Designing a minibinder against a Flammeovirga transposase

Target, the transposase or possibly one domain of it: MNDDLLALFFPEGMLDFFEIEDYTNSSAELQIYLKEKDIPPVEYSHLELQKRGFHDPKTIEDFPIRGKKVKLIVKRRRWAEKDAHLKLSRDWKLVAKGTRMSEEYASFLKELARY

Starting binder, 83 residues: MEFKEKKARFEYLVAKIKSGEASLGDLKELRSVGTELIDMFYEYWKEVGGESMSDEEKEDIRKEIQMIRIAMKEAVLEALERQ

A model of the two together, with the target as the first chain:
Amino acid sequence: MNDDLLALFFPEGMLDFFEIEDYTNSSAELQIYLKEKDIPPVEYSHLELQKRGFHDPKTIEDFPIRGKKVKLIVKRRRWAEKDAHLKLSRDWKLVAKGTRMSEEYASFLKELARY
Amino acid sequence: MEFKEKKARFEYLVAKIKSGEASLGDLKELRSVGTELIDMFYEYWKEVGGESMSDEEKEDIRKEIQMIRIAMKEAVLEALERQ
Repeated sequence: MNDDLLALFFPEGMLDFFEIEDYTNSSAELQIYLKEKDIPPVEYSHLELQKRGFHDPKTIEDFPIRGKKVKLIVKRRRWAEKDAHLKLSRDWKLVAKGTRMSEEYASFLKELARY
Repeated sequence: MEFKEKKARFEYLVAKIKSGEASLGDLKELRSVGTELIDMFYEYWKEVGGESMSDEEKEDIRKEIQMIRIAMKEAVLEALERQ
């Protein structure tokens, strides 16, 4: 129930690639922790991939709500080609091209695609 | 008009959620209607072109969009706090 409700905080399609890992709600701040789903990037489907953990979390600030700061703490996954040690990550520009999206979702993807 | 009807529906859903009578389906509809309203503002902006709009008109539209986003997110938080 709470996971279904909190999912509605986000634009449609955004949680196709992320799941809500946790949240904290204090008097000063709402923090929502997002983890990239364990779904290998389709652009590397021709490769045999292994999971290689996560990048450092990226904090994306949303507009304050009822006087609280709102922060999204986003963990993106790393992948590697088996036995090659080359680290790979999902290309969020390709996700943006393939997805019907609201302006809010597009802004989120731009933050993820930055360098 | 379609915009006026959607805005009235949006406002109705916000009030229903604030009263505590809303279902999960009502929150899903609020998100859908709110997104459609925002899309209509951006379509208007694109159609008339930013070059022909005053800075004041642009800011008014940005404020309307932001108010819709805030209302949708506040409604979700109110529902969560009542759980």

The binder's second and third helices meet a hydrophobic patch formed by target L5, L8, F9, F63 and I65, bordered by acidic D4, E12, D62, E103 and E104 and basic R66. All structures and outcomes here are model predictions, so experiments might show something different. Residues belong to the binder unless marked as the target's, and the baseline is the best design so far.

Problem: K73 forms salt bridges with target D62 and E104, while L77 rests against target F9, L30 and I65. What happens to binding with K73Y/L77V?

Solution: Predicted binding decreases. Y73 hydrogen-bonds to target E104 but cannot form salt bridges, and V77 reaches only target F9. Lost charge or lost packing could be responsible.

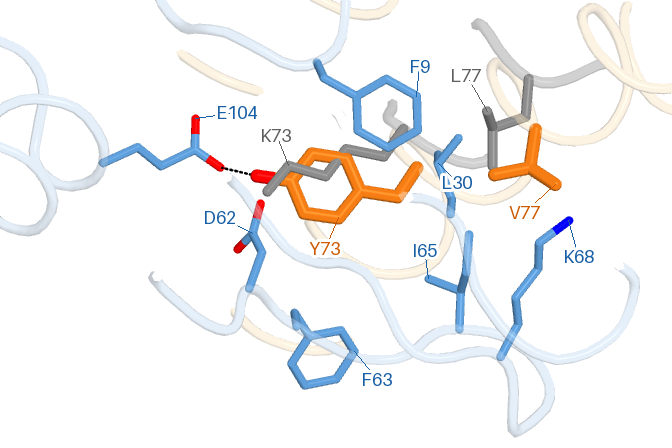
K73Y/L77V near target F9, D62, I65 and E104, with old side chains gray, new ones orange and target residues blue. These views use one predicted model apiece and draw its polar contacts as dashes; the text goes by what most predictions agree on, which may be fewer bonds.

Problem: E74, in helix 3, lies against target I65 and R66. Which way does E74D shift affinity?

Solution: Upward, the model predicts, and this variant becomes the baseline. D74 adds a salt bridge and a backbone hydrogen bond with target R66, probably because the shorter side chain positions its charge better.

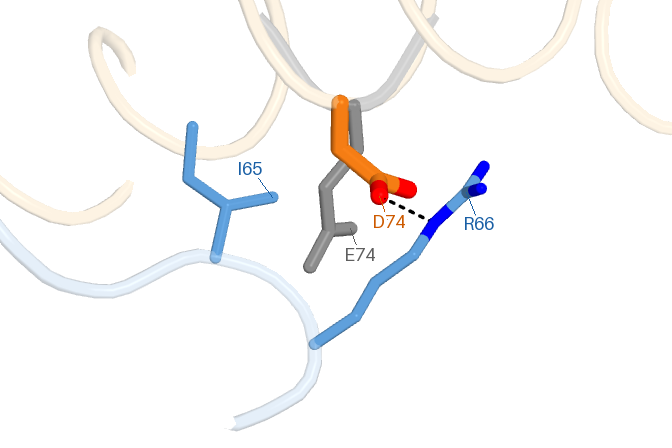
E74D beside target I65 and R66.

Problem: Y42 touches target E103, L77 the hydrophobic patch, and terminal Q83 target N2 and L5. What is the net effect of Y42F/L77Y/Q83H?

Solution: A large predicted loss, with no reliable binding pose. Tyrosine may be too bulky or polar at 77, although no edit is isolated.

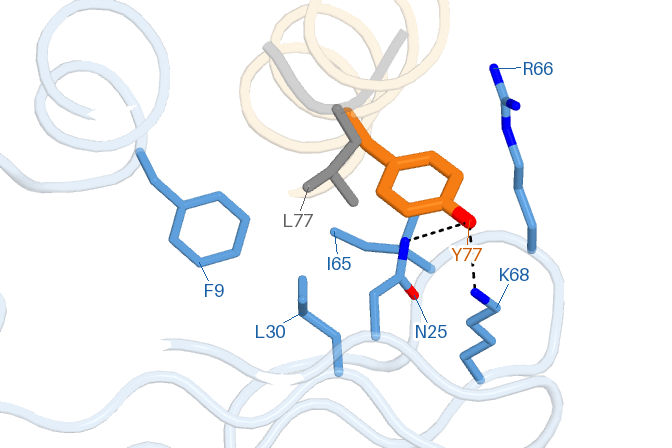
L77Y among target F9, L30 and I65.

Problem: K28 in helix 2 contacts target L8, and V76 in helix 3 contacts target L8 and F9. Does binding go down after K28R/V76A?

Solution: No, predicted binding goes up, and both edits are kept. R28 pairs with target D4, while A76 retains valine's partners. L27 and L30 join the interface, though L77 loses some packing. The new salt bridge, a closer fit around alanine, or both may help.

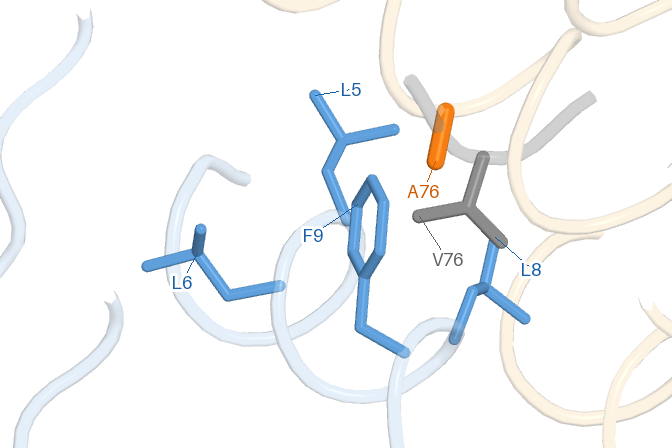
V76A facing target L5, L8 and F9.

Problem: R31 hydrogen-bonds to the backbone of target A7, F10 and P11, and A76 sits against target L8 and F9. What does R31L/A76R do to binding?

Solution: Modelled binding falls sharply, and the binder cannot be placed with confidence. Leucine's side chain cannot donate hydrogen bonds, and arginine probably fits poorly against the hydrophobic patch.

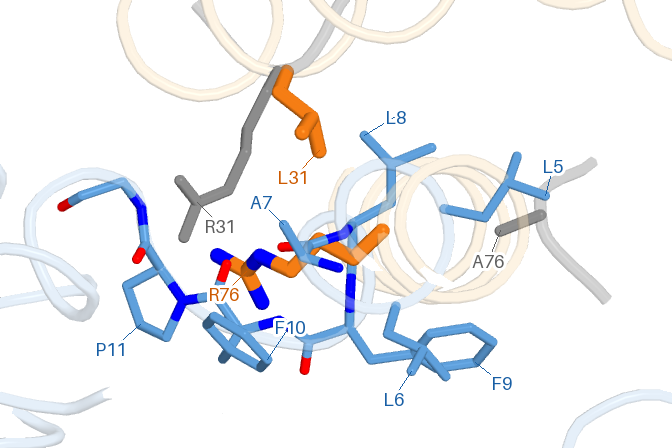
R31L/A76R overlaid on the baseline pose, near target A7, L8, F9 and F10.

Problem: E43, in helix 2, has no lasting target contact. In which direction does E43K move affinity?

Solution: Neither; predicted affinity is about unchanged, and the baseline stands. K43 also finds no partner, which may explain why reversing the charge matters little.

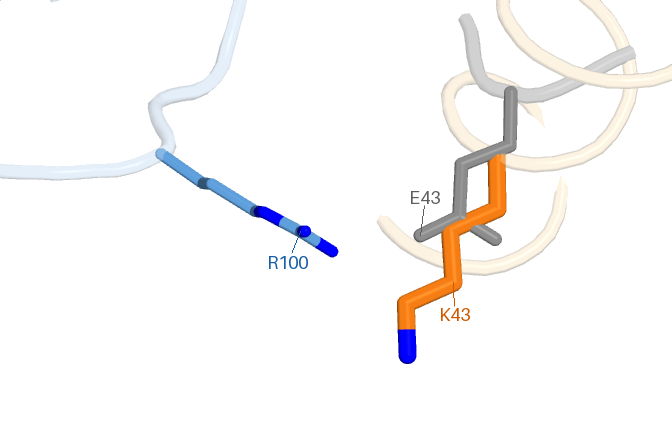
E43K with target R100.

Problem: Y42 contacts target E103, and L80 nestles among target N2, L5, L6 and Y23. What is the overall effect of Y42L/L80F?

Solution: A loss in computed binding. Both positions keep their partners, but L30 and D39 lose theirs. The altered shapes may disturb how helix 2 sits.

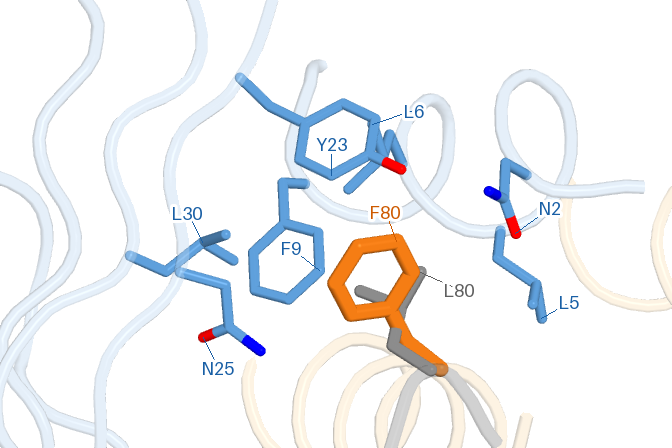
L80F among target N2, L5, L6 and Y23.

Problem: K73 and D74 form salt bridges with target D62 and R66, respectively. Does K73T/D74P weaken binding?

Solution: Yes, greatly, according to the prediction, and no dependable pose emerges. Both charges disappear, and proline probably disrupts helix 3.

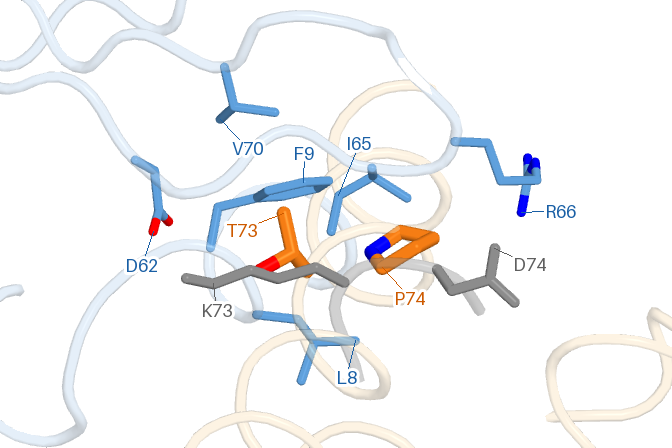
K73T/D74P overlaid on the baseline pose, near target D62, I65 and R66.

Problem: Loop residue A22 grazes target M1, K46 pairs with target E103, and L77 contacts target I65 and K68. What happens with A22S/K46R/L77Q?

Solution: Predicted binding drops steeply, and the pose shifts. S22 has no stable partner, R46 only brushes target R100, and Q77 retains just target I65. Placing polar glutamine at the hydrophobic patch is one plausible cause.

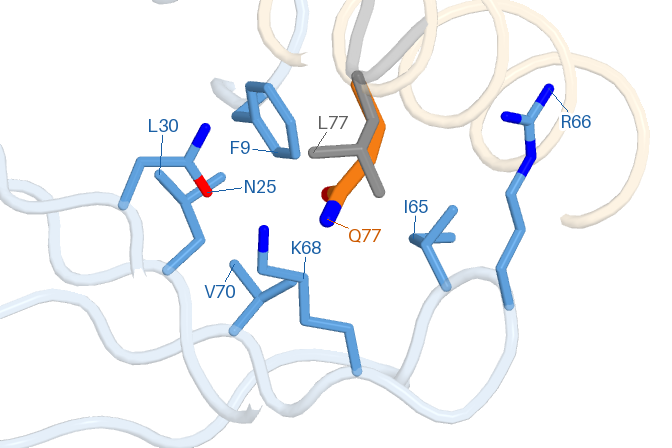
L77Q near target F9, I65 and K68.

Problem: R31 holds the target backbone, D39 contacts target S102 and E103, and E81 pairs with target R66 and K68. Which way does R31K/D39R/E81D shift affinity?

Solution: Predicted affinity rises, and all three edits enter the baseline. K31 still bonds to the backbone of target A7 and F10, R39 forms a salt bridge with target E12, and D81 keeps its pairings while hydrogen-bonding to target N25. Better matching of the polar rim may explain the gain.

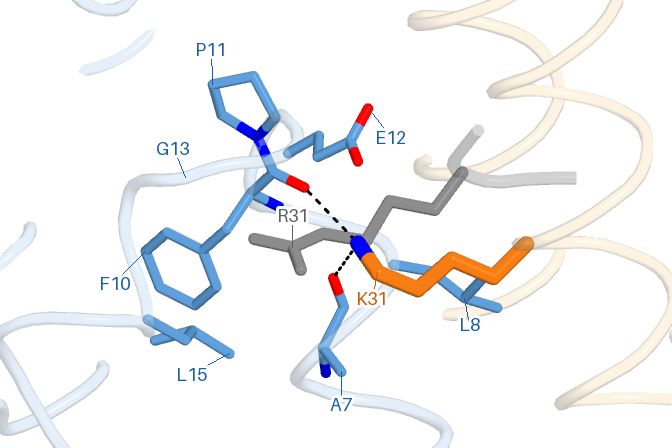
R31K beside target A7, L8, F10 and E12.

Problem: K46, in helix 2, now lacks a stable partner. What is the net effect of K46R?

Solution: Essentially none is predicted, so the edit is dropped. R46 approaches the similarly charged target R100, apparently at little cost.

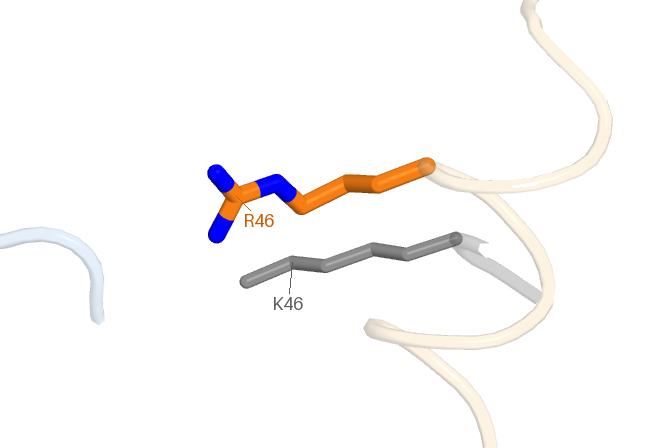
K46R, with no target residue close enough to draw.

Problem: R39 pairs with target E12, and D74 with target R66. Does binding fall after R39K/D74W?

Solution: Yes, modelled binding falls a long way. K39 loses its hold, and W74 lies against target I65 and R66 without a complementary charge. Losing these salt bridges likely contributes, as may the contacts lost along helix 2.

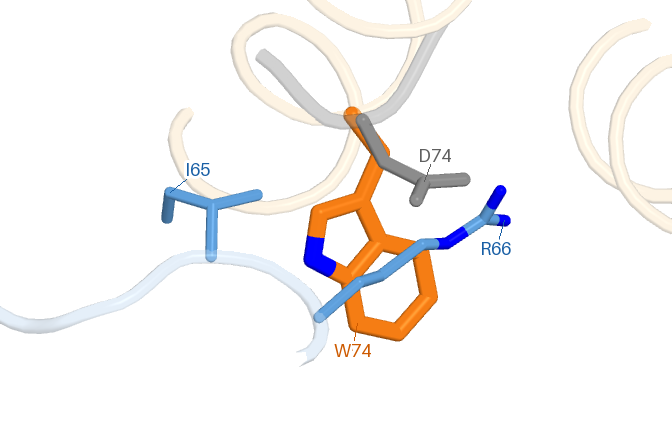
D74W beside target I65 and R66.

Problem: D81, near the end of helix 3, engages target N25, R66 and K68. What does D81Y do to binding?

Solution: Predicted binding decreases greatly. Y81 offers only a hydrogen bond to target K68, and helix 2 also loses contacts. This single edit suggests that the basic patch needs an acidic partner.

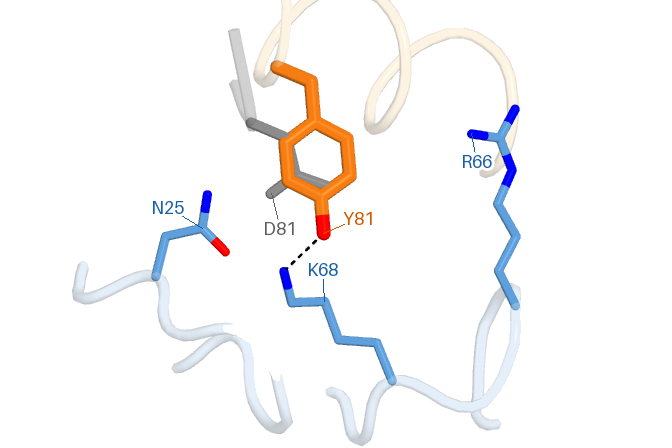
D81Y near target N25, R66 and K68.

Problem: In helix 3, I70 rests on target F63 and M72 on target L8. Where does I70V/M72R send affinity?

Solution: Downward in the model. V70 merely skims target I65, and R72 scarcely reaches target L8 and E104, so reduced hydrophobic packing is a likely cause.

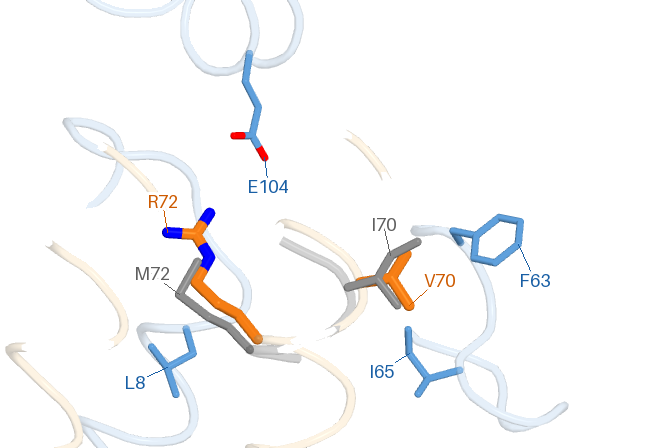
I70V/M72R with target L8, F63, I65 and E104.

Problem: Q66, in helix 3, makes no consistent contact in this baseline. What is the overall effect of Q66E?

Solution: Computed binding stays about level, and the baseline is retained. E66 is equally unengaged, so its charge presumably adds little.

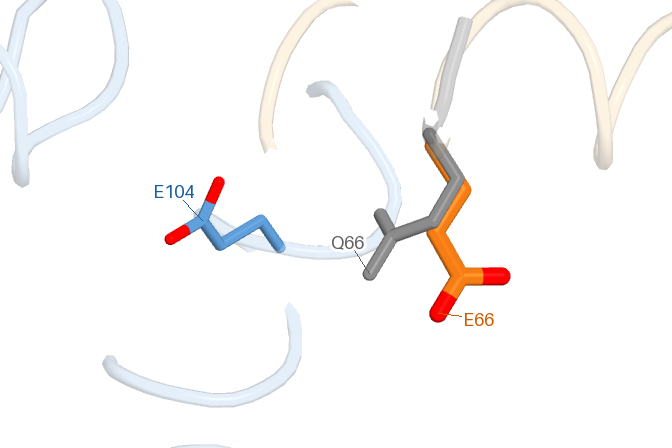
Q66E with target E104.

Problem: Y44, in helix 2, has no regular contact with the target. Does Y44R lower binding?

Solution: No, predicted binding rises, and the edit is kept. R44 has no regular contact either. Elsewhere, R62 gains packing against target E103 while R69 loses it against target E104. These contacts do not clearly explain the gain.

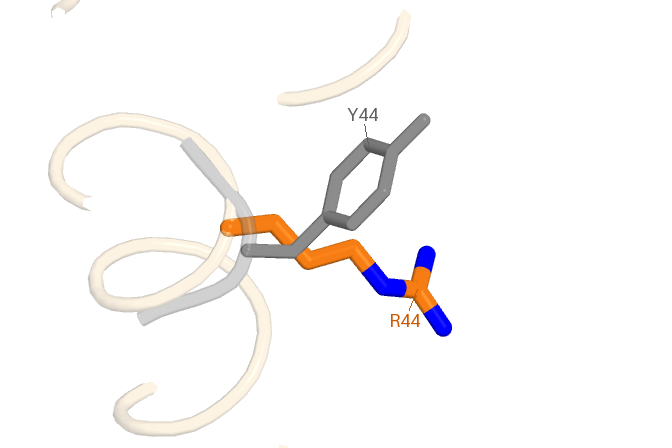
Y44R, with no target residue near enough to show.

Problem: L30 touches target L8, R69 bonds to the backbone of target L8 and F9 and pairs with target E104, and Q83 hydrogen-bonds to target N2. What happens with L30I/R69Y/Q83P?

Solution: Predicted binding decreases. I30 keeps its contact, Y69 trades arginine's bonds for a hydrogen bond to target S102 and packing against target E104, and P83 disengages. The lost polar bonds probably outweigh their replacements.

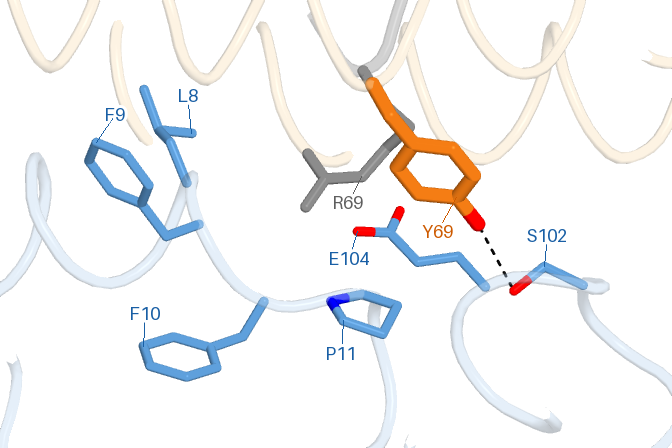
R69Y near target L8, F9, S102 and E104.

The best design carries K28R/R31K/D39R/Y44R/E74D/V76A/E81D and is predicted to bind far better than the start: MEFKEKKARFEYLVAKIKSGEASLGDLRELKSVGTELIRMFYERWKEVGGESMSDEEKEDIRKEIQMIRIAMKDAALEALDRQ

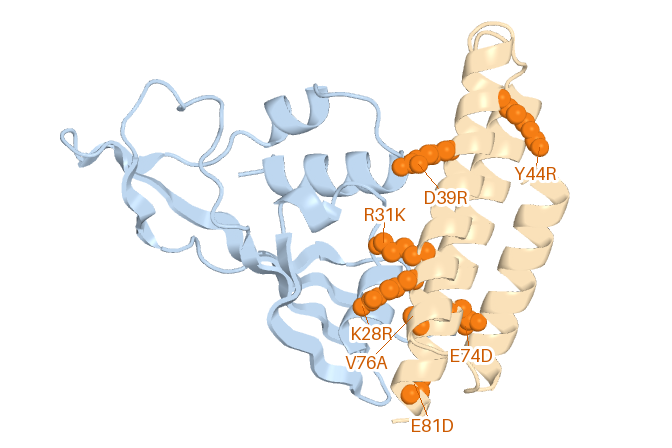
The final complex, with the target pale blue, the binder pale orange and changed side chains as orange spheres.

The predictions favor a hydrophobic center ringed by complementary charges. Small A76 fits against target L8 and F9, flanked by leucines at 77 and 80. Aspartates at 74 and 81 suit target R66 and K68, the interface preferences best supported by single edits. Basic R28, R39, R69 and K73 meet target D4, E12, E104 and D62, while lysine or arginine at 31 bonds to the target backbone. Arginine is also favored at 44, for unclear reasons.

The predictions argue against replacing the acid at 81 with an aromatic ring. With less certainty, because those edits come in combinations, they also discourage removing the charges at 31, 69, 73 or 74, putting arginine at 72 or 76, replacing L77, and introducing proline into helix 3.